Client: The target is a GGDEF domain-containing protein: MEKFPAGRTEAGLSAIKRDLKEAPAEKGAYFCDYETFKSLYRTQARLLMRSGRAVAVALLWLLDAKGRALSGPAAAPVVRLLKRDILLSLRRSDTVAACGDARFIAILPLTDCRNAERAMQRIARRFEGDCGQGGIQIIYKLGPVEPLEKLNPGSACPAAYRRS

The starting nanobody is: QVQLQESGGGLVQAGGSLRLSCAASGQTSRIYTMGWFRQAPGKEREFVALIAFRLDNTYYADSVQGRFTISRDNAETTVYLQMNSLKPEDTAVYYCAASSWIVGGHPEAFDYWGQGTQVTVSS

Predicted structure:
Amino acid sequence: MEKFPAGRTEAGLSAIKRDLKEAPAEKGAYFCDYETFKSLYRTQARLLMRSGRAVAVALLWLLDAKGRALSGPAAAPVVRLLKRDILLSLRRSDTVAACGDARFIAILPLTDCRNAERAMQRIARRFEGDCGQGGIQIIYKLGPVEPLEKLNPGSACPAAYRRS
Amino acid sequence: QVQLQESGGGLVQAGGSLRLSCAASGQTSRIYTMGWFRQAPGKEREFVALIAFRLDNTYYADSVQGRFTISRDNAETTVYLQMNSLKPEDTAVYYCAASSWIVGGHPEAFDYWGQGTQVTVSS
Repeated sequence: MEKFPAGRTEAGLSAIKRDLKEAPAEKGAYFCDYETFKSLYRTQARLLMRSGRAVAVALLWLLDAKGRALSGPAAAPVVRLLKRDILLSLRRSDTVAACGDARFIAILPLTDCRNAERAMQRIARRFEGDCGQGGIQIIYKLGPVEPLEKLNPGSACPAAYRRS
Repeated sequence: QVQLQESGGGLVQAGGSLRLSCAASGQTSRIYTMGWFRQAPGKEREFVALIAFRLDNTYYADSVQGRFTISRDNAETTVYLQMNSLKPEDTAVYYCAASSWIVGGHPEAFDYWGQGTQVTVSS
């Protein structure tokens, strides 16, 4: 962790500004750890009360031909492929995290459920075309992000990241 | 918390038609997707059709495209499967399924299932 220059207010502000800049990234969505993702999700839920703008959340995961979870070293190449296909199929403003061995969660700001479904279908088609292993199945669930203060039974979707 | 009841199954001659209904009860305001699956003896459960309520999008398995139509009653949480030009290979138990999410046609994405209704197509 870099230290701020001592005793120079203008230099300190310039250092902070540089520290906050993101280097140009490759194409696709921002990938982060799940702890960071949870904070970003909560920020989006808070913002919904003020903006009224649609935000979608989606869960994507892999199963084998018998509907069992993929795990272990043999699954790693296909899980990496799914991660790549998710990131490249989403916008730079979208955020993705891993939340299980072969499971990913995404936040899609300024995206209603219709456009989110198109994005999920595009990811599934790309992955199916890229995956050479027969029988690997991609599953998704999606819905709108809910404001933090209320979860009404009539809400458009329940919490997106719960699956059993 | 959600119960699904299928009806409309039965015996029909090849080339005939049947209409299946699935009524949802309980906490139905949370349902975003309903669909139909089928299972012939000794085979895996197979996707047939689904409808996403908020989107009014419909999706069909290739094997039924053009012959089957899924629809819904907006006043009730009820979906229908109109099955035309039936073939002996359509013989199966047909299951209604529902999800609180907008999902694709994989059975693991569905949270609620009906008991099934038998459809038998004779030659």

Consultant: All structures and binding outcomes here are computed predictions, not experimental measurements.

Client: Numbering each chain sequentially, what happens with alanine in place of the binder's Glu108, a CDR3 residue resting against target Leu63?

Consultant: The mutant is predicted to bind more tightly and becomes the template, the design that further substitutions build on. Ala108 only grazes target Trp61 and Leu63. The gain probably comes from removing a charge beside these hydrophobic residues.

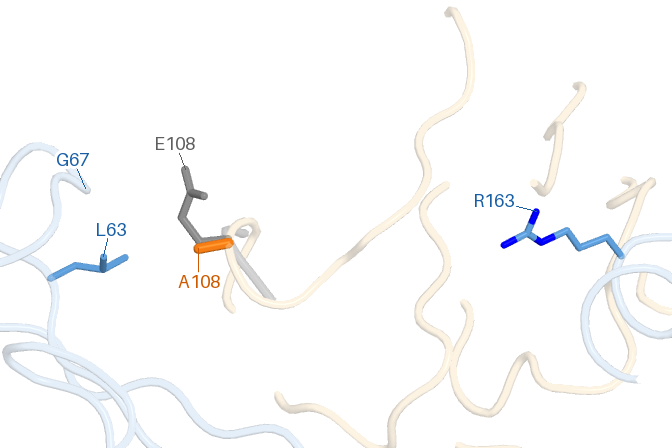
Alanine (orange) in place of Glu108 (gray), with target Leu63, Gly67 and Arg163 in blue. Only one of the repeated predictions is pictured each time, with dashes for its possible hydrogen bonds; the text follows the consensus of the predictions, so the two can differ.

Client: And phenylalanine in place of Tyr32, which lies against target Pro144 from CDR1?

Consultant: It scores about level with the template, so tyrosine stays. Phenylalanine meets the same proline, suggesting that the hydroxyl adds little.

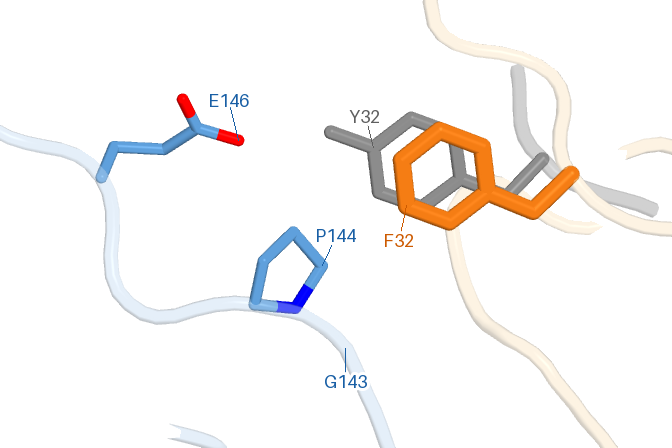
Phenylalanine in place of Tyr32, with target Gly143, Pro144 and Glu146.

Client: Ala109 in CDR3 brushes target Ile139, Tyr140 and Lys141. What about methionine in its place?

Consultant: That is predicted to be very harmful, and alanine is kept. The nanobody has no reliable placement on the target, perhaps because a long side chain cannot fit so close to that strand.

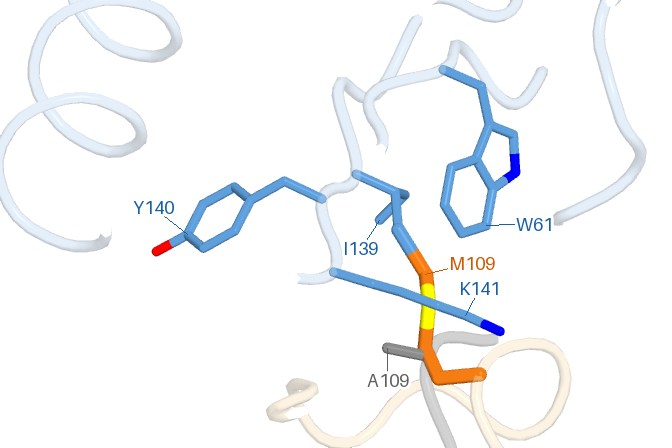
Methionine in place of Ala109, with target Trp61, Ile139, Tyr140 and Lys141.

Client: How about serine in place of Arg54, a CDR2 residue in faint contact with target Pro144?

Consultant: It is predicted to be harmless, but brings no gain and is not adopted. Serine makes no lasting contact, so arginine's light touch seems to matter little in this template.

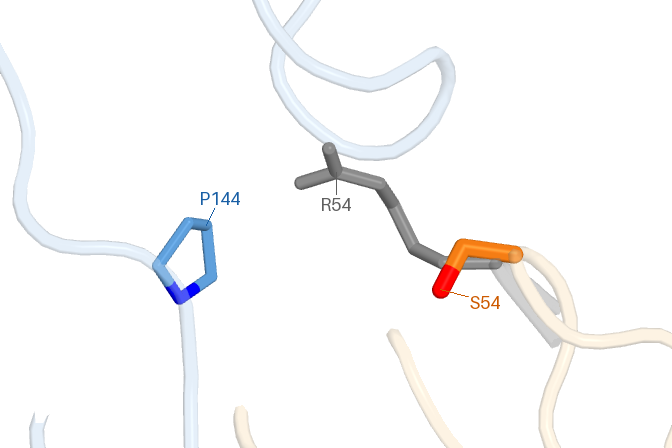
Serine in place of Arg54, with target Pro144.

Client: Ile102 in CDR3 nestles against target Cys113 and Leu142, and its backbone hydrogen-bonds to that of Leu142. What does alanine in its place do?

Consultant: This mutant is predicted to bind far more weakly, so isoleucine remains. No convincing bound arrangement emerges. Alanine could form the same backbone bond, which suggests that the larger hydrophobic side chain is what seats the loop between the target's helix and strand.

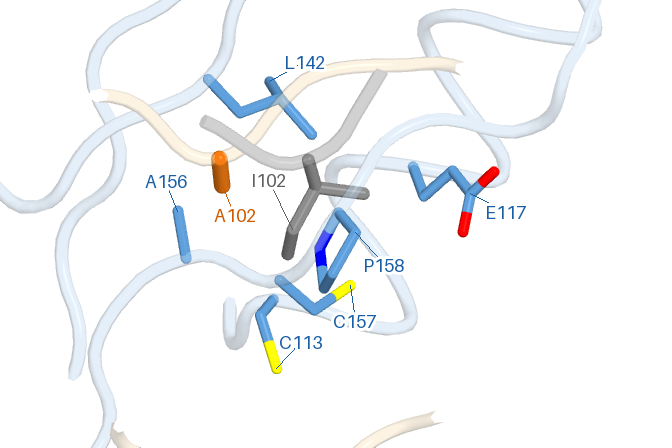
Alanine in place of Ile102, with target residues including Cys113, Glu117 and Leu142.

Client: And threonine in place of Ser99, a CDR3 residue with no consistent target contact?

Consultant: It scores above the template and is carried forward with Ala108. Threonine has no consistent contact either, so the contacts do not explain the gain. Its branched side chain might steady the loop.

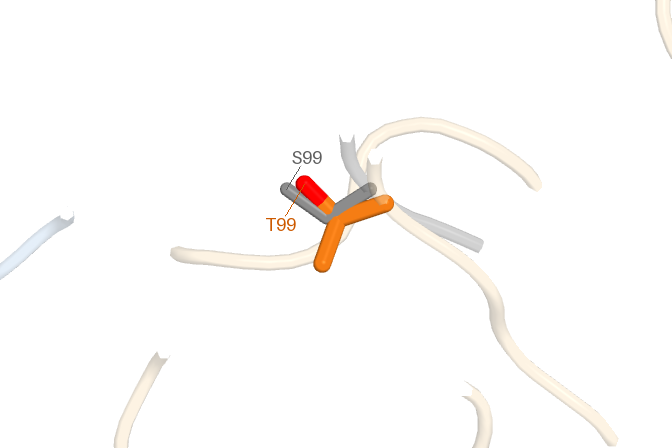
Threonine in place of Ser99, with no target residue near enough to draw.

Client: Tyr59 in CDR2 leans on target Glu117 and hydrogen-bonds to it. What if phenylalanine takes its place?

Consultant: The substitution is predicted to be harmful and is dropped. Phe59 has no stable hold on the target, and binder Asn57 loses its hydrogen bond to target Arg114. The tyrosine hydroxyl likely helps position this stretch of CDR2 along the helix.

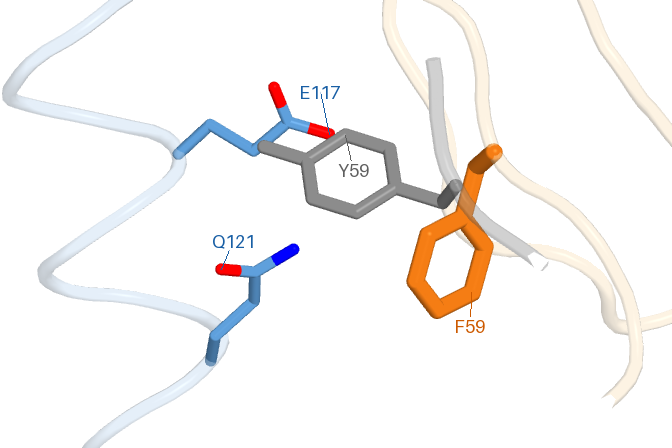
Phenylalanine in place of Tyr59, with target Glu117 and Gln121.

Client: What about glycine in place of Arg54, which makes no regular target contact in the current template?

Consultant: The mutant scores roughly the same, and the template is unchanged. Glycine also stays clear of the target. As with serine, the arginine side chain appears dispensable in this setting.

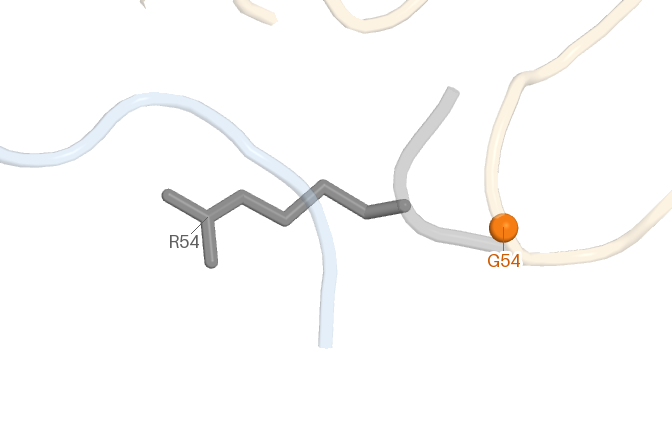
Glycine in place of Arg54, with no target residue within drawing range.

Client: His106 in CDR3 hydrogen-bonds to target Gln137 and sits against both it and Ile139. How does leucine fare in its place?

Consultant: It scores far below the template, which keeps histidine. The modelled complex becomes uncertain. Leucine offers hydrophobic bulk, but the site probably needs the histidine's hydrogen bond, its flat ring, or both.

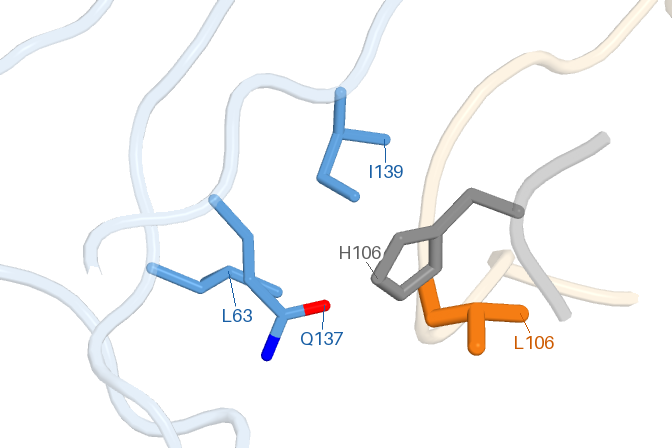
Leucine in place of His106, with target Leu63, Gln137 and Ile139.

Client: And glutamate in place of Leu55? That CDR2 leucine covers target Cys113 and Arg114, with a backbone hydrogen bond to the arginine.

Consultant: The mutant is predicted to bind more weakly and is set aside. Glu55 merely skims Cys113, and binder Asn57 loses its hydrogen bond to target Glu117. Although Arg114 offers an opposite charge, lost hydrophobic packing and repulsion from Glu117 plausibly count for more.

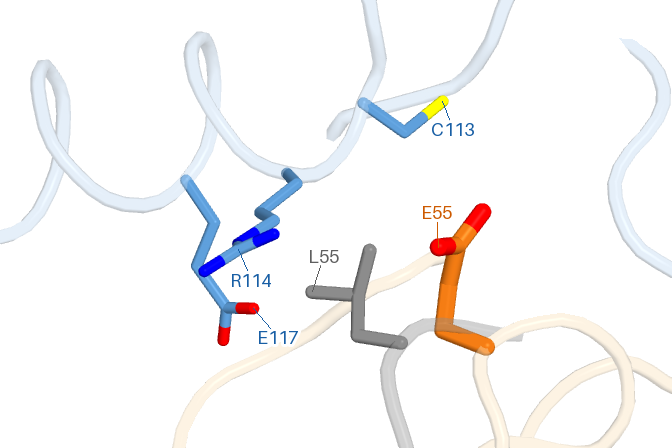
Glutamate in place of Leu55, with target Cys113, Arg114 and Glu117.

Client: Tyr32 in CDR1 has no persistent target contact in this template. What happens with glutamate in its place?

Consultant: That is predicted to be helpful, and Glu32 joins Thr99 and Ala108 in the template. It makes no persistent contact itself, but binder Arg54 now settles against target Cys113 and Pro144. The benefit may be indirect: adding a charge or removing the ring, neither of which phenylalanine does, could reposition Arg54.

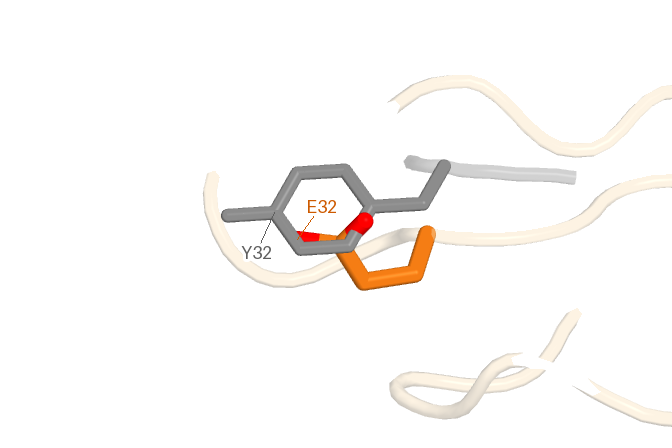
Glutamate in place of Tyr32, with no target residue close enough to show.

Client: How about phenylalanine in place of Gly104, a CDR3 residue just reaching target Tyr140?

Consultant: This one is predicted to bind much more weakly, so glycine stays. The ring presses on target Ile139 and Tyr140, but the nanobody shifts and its Tyr59 no longer lies against target Glu117. Making room for the ring seems to cost more than the added contact repays.

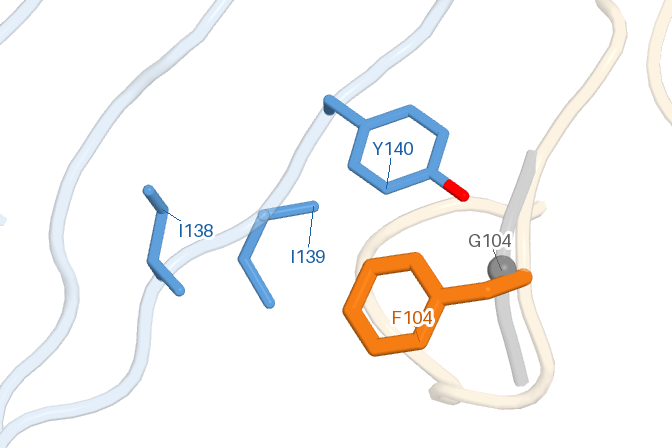
Phenylalanine in place of Gly104, with target Ile138, Ile139 and Tyr140.

Client: And phenylalanine in place of Arg54, now that this CDR2 arginine rests on target Cys113 and Pro144?

Consultant: The mutant scores far below the template and is discarded. It has no dependable binding position. Since serine and glycine are tolerated in earlier templates, either the rigid ring fits poorly or arginine has become more important alongside Glu32. These mutants cannot separate the two explanations.

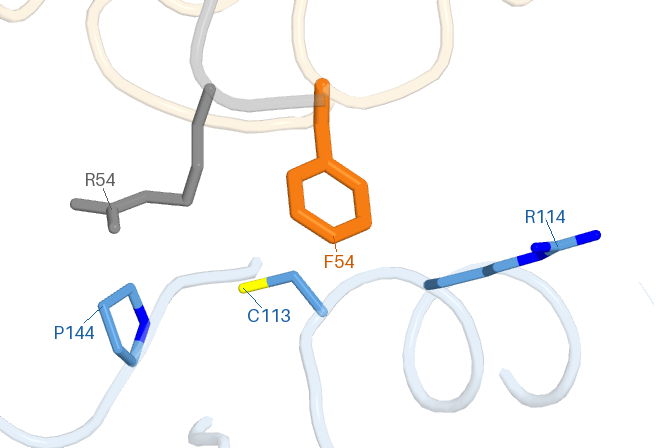
Phenylalanine in place of Arg54, with target Cys113, Arg114 and Pro144.

Client: What of serine in place of His106, which still contacts target Ile139 and hydrogen-bonds to Gln137 from CDR3?

Consultant: It is predicted to be strongly harmful, and histidine is retained. Serine hardly reaches either residue, and the nanobody moves on the target. Taken with leucine, this suggests that neither polarity nor bulk alone is enough, whereas histidine supplies both.

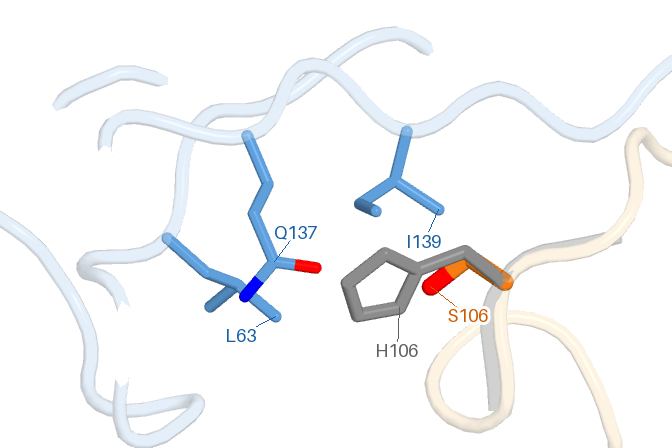
Serine in place of His106, with target Leu63, Gln137 and Ile139.

Client: Val103 in CDR3 lies against target Lys141. What does isoleucine in its place do?

Consultant: The mutant is predicted to bind far more weakly, so valine stays. Isoleucine still meets Lys141, but binder Tyr59 loses its packing against target Glu117. The extra carbon may nudge the interface out of alignment, though the contacts do not fully explain so large a drop.

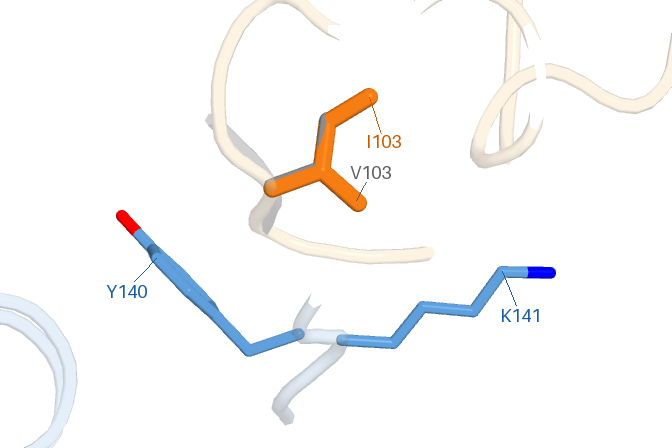
Isoleucine in place of Val103, with target Tyr140 and Lys141.

Client: Which design comes out best overall?

Consultant: The one with glutamate in place of Tyr32, threonine in place of Ser99 and alanine in place of Glu108. It is predicted to bind far more tightly than the starting nanobody, with a confidently modelled interface.

Its sequence is: QVQLQESGGGLVQAGGSLRLSCAASGQTSRIETMGWFRQAPGKEREFVALIAFRLDNTYYADSVQGRFTISRDNAETTVYLQMNSLKPEDTAVYYCAATSWIVGGHPAAFDYWGQGTQVTVSS

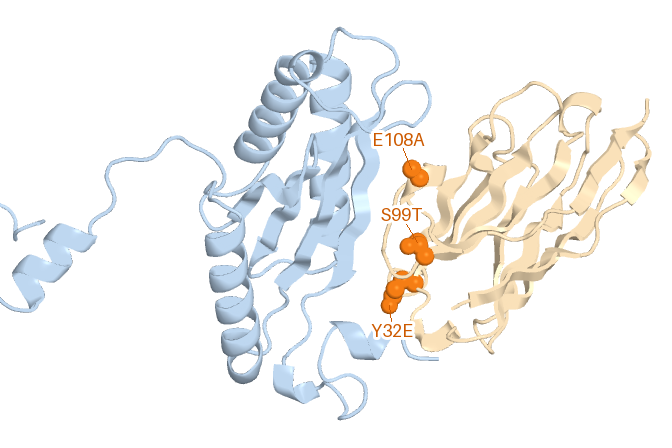
The whole final complex, with the target in pale blue, the binder in pale orange and the substituted side chains as orange spheres.

Client: So what does this target want from a binder?

Consultant: The predictions favor CDR2 against the target's helix and CDR3 along its strand. In CDR2, they favor hydrophobic Leu55 over target Cys113, Arg114 and Glu117, supported by hydrogen-bonding side chains: Asn57 to target Arg114 and Glu117, and Tyr59 to target Glu117 and Gln121. Binder Arg54 adds contact with target Cys113 and Pro144.

In CDR3, they favor a substantial hydrophobic residue like Ile102 against target Cys113 and Leu142, compact Val103 against target Lys141, and the polar ring of His106 at target Gln137 and Ile139. Binder Trp101 covers target Lys141 through Gly143, and binder Asp111 forms a salt bridge with that lysine, although no mutant tests these two or Asn57.

The predictions disfavor added bulk at binder positions 103, 104 and 109, phenylalanine at 54, a negative charge at 55 or 108, and trimming the side chains at 59, 102 or 106. They favor preserving the central contacts and adjusting residues that touch the target lightly or not at all, as at 32, 99 and 108.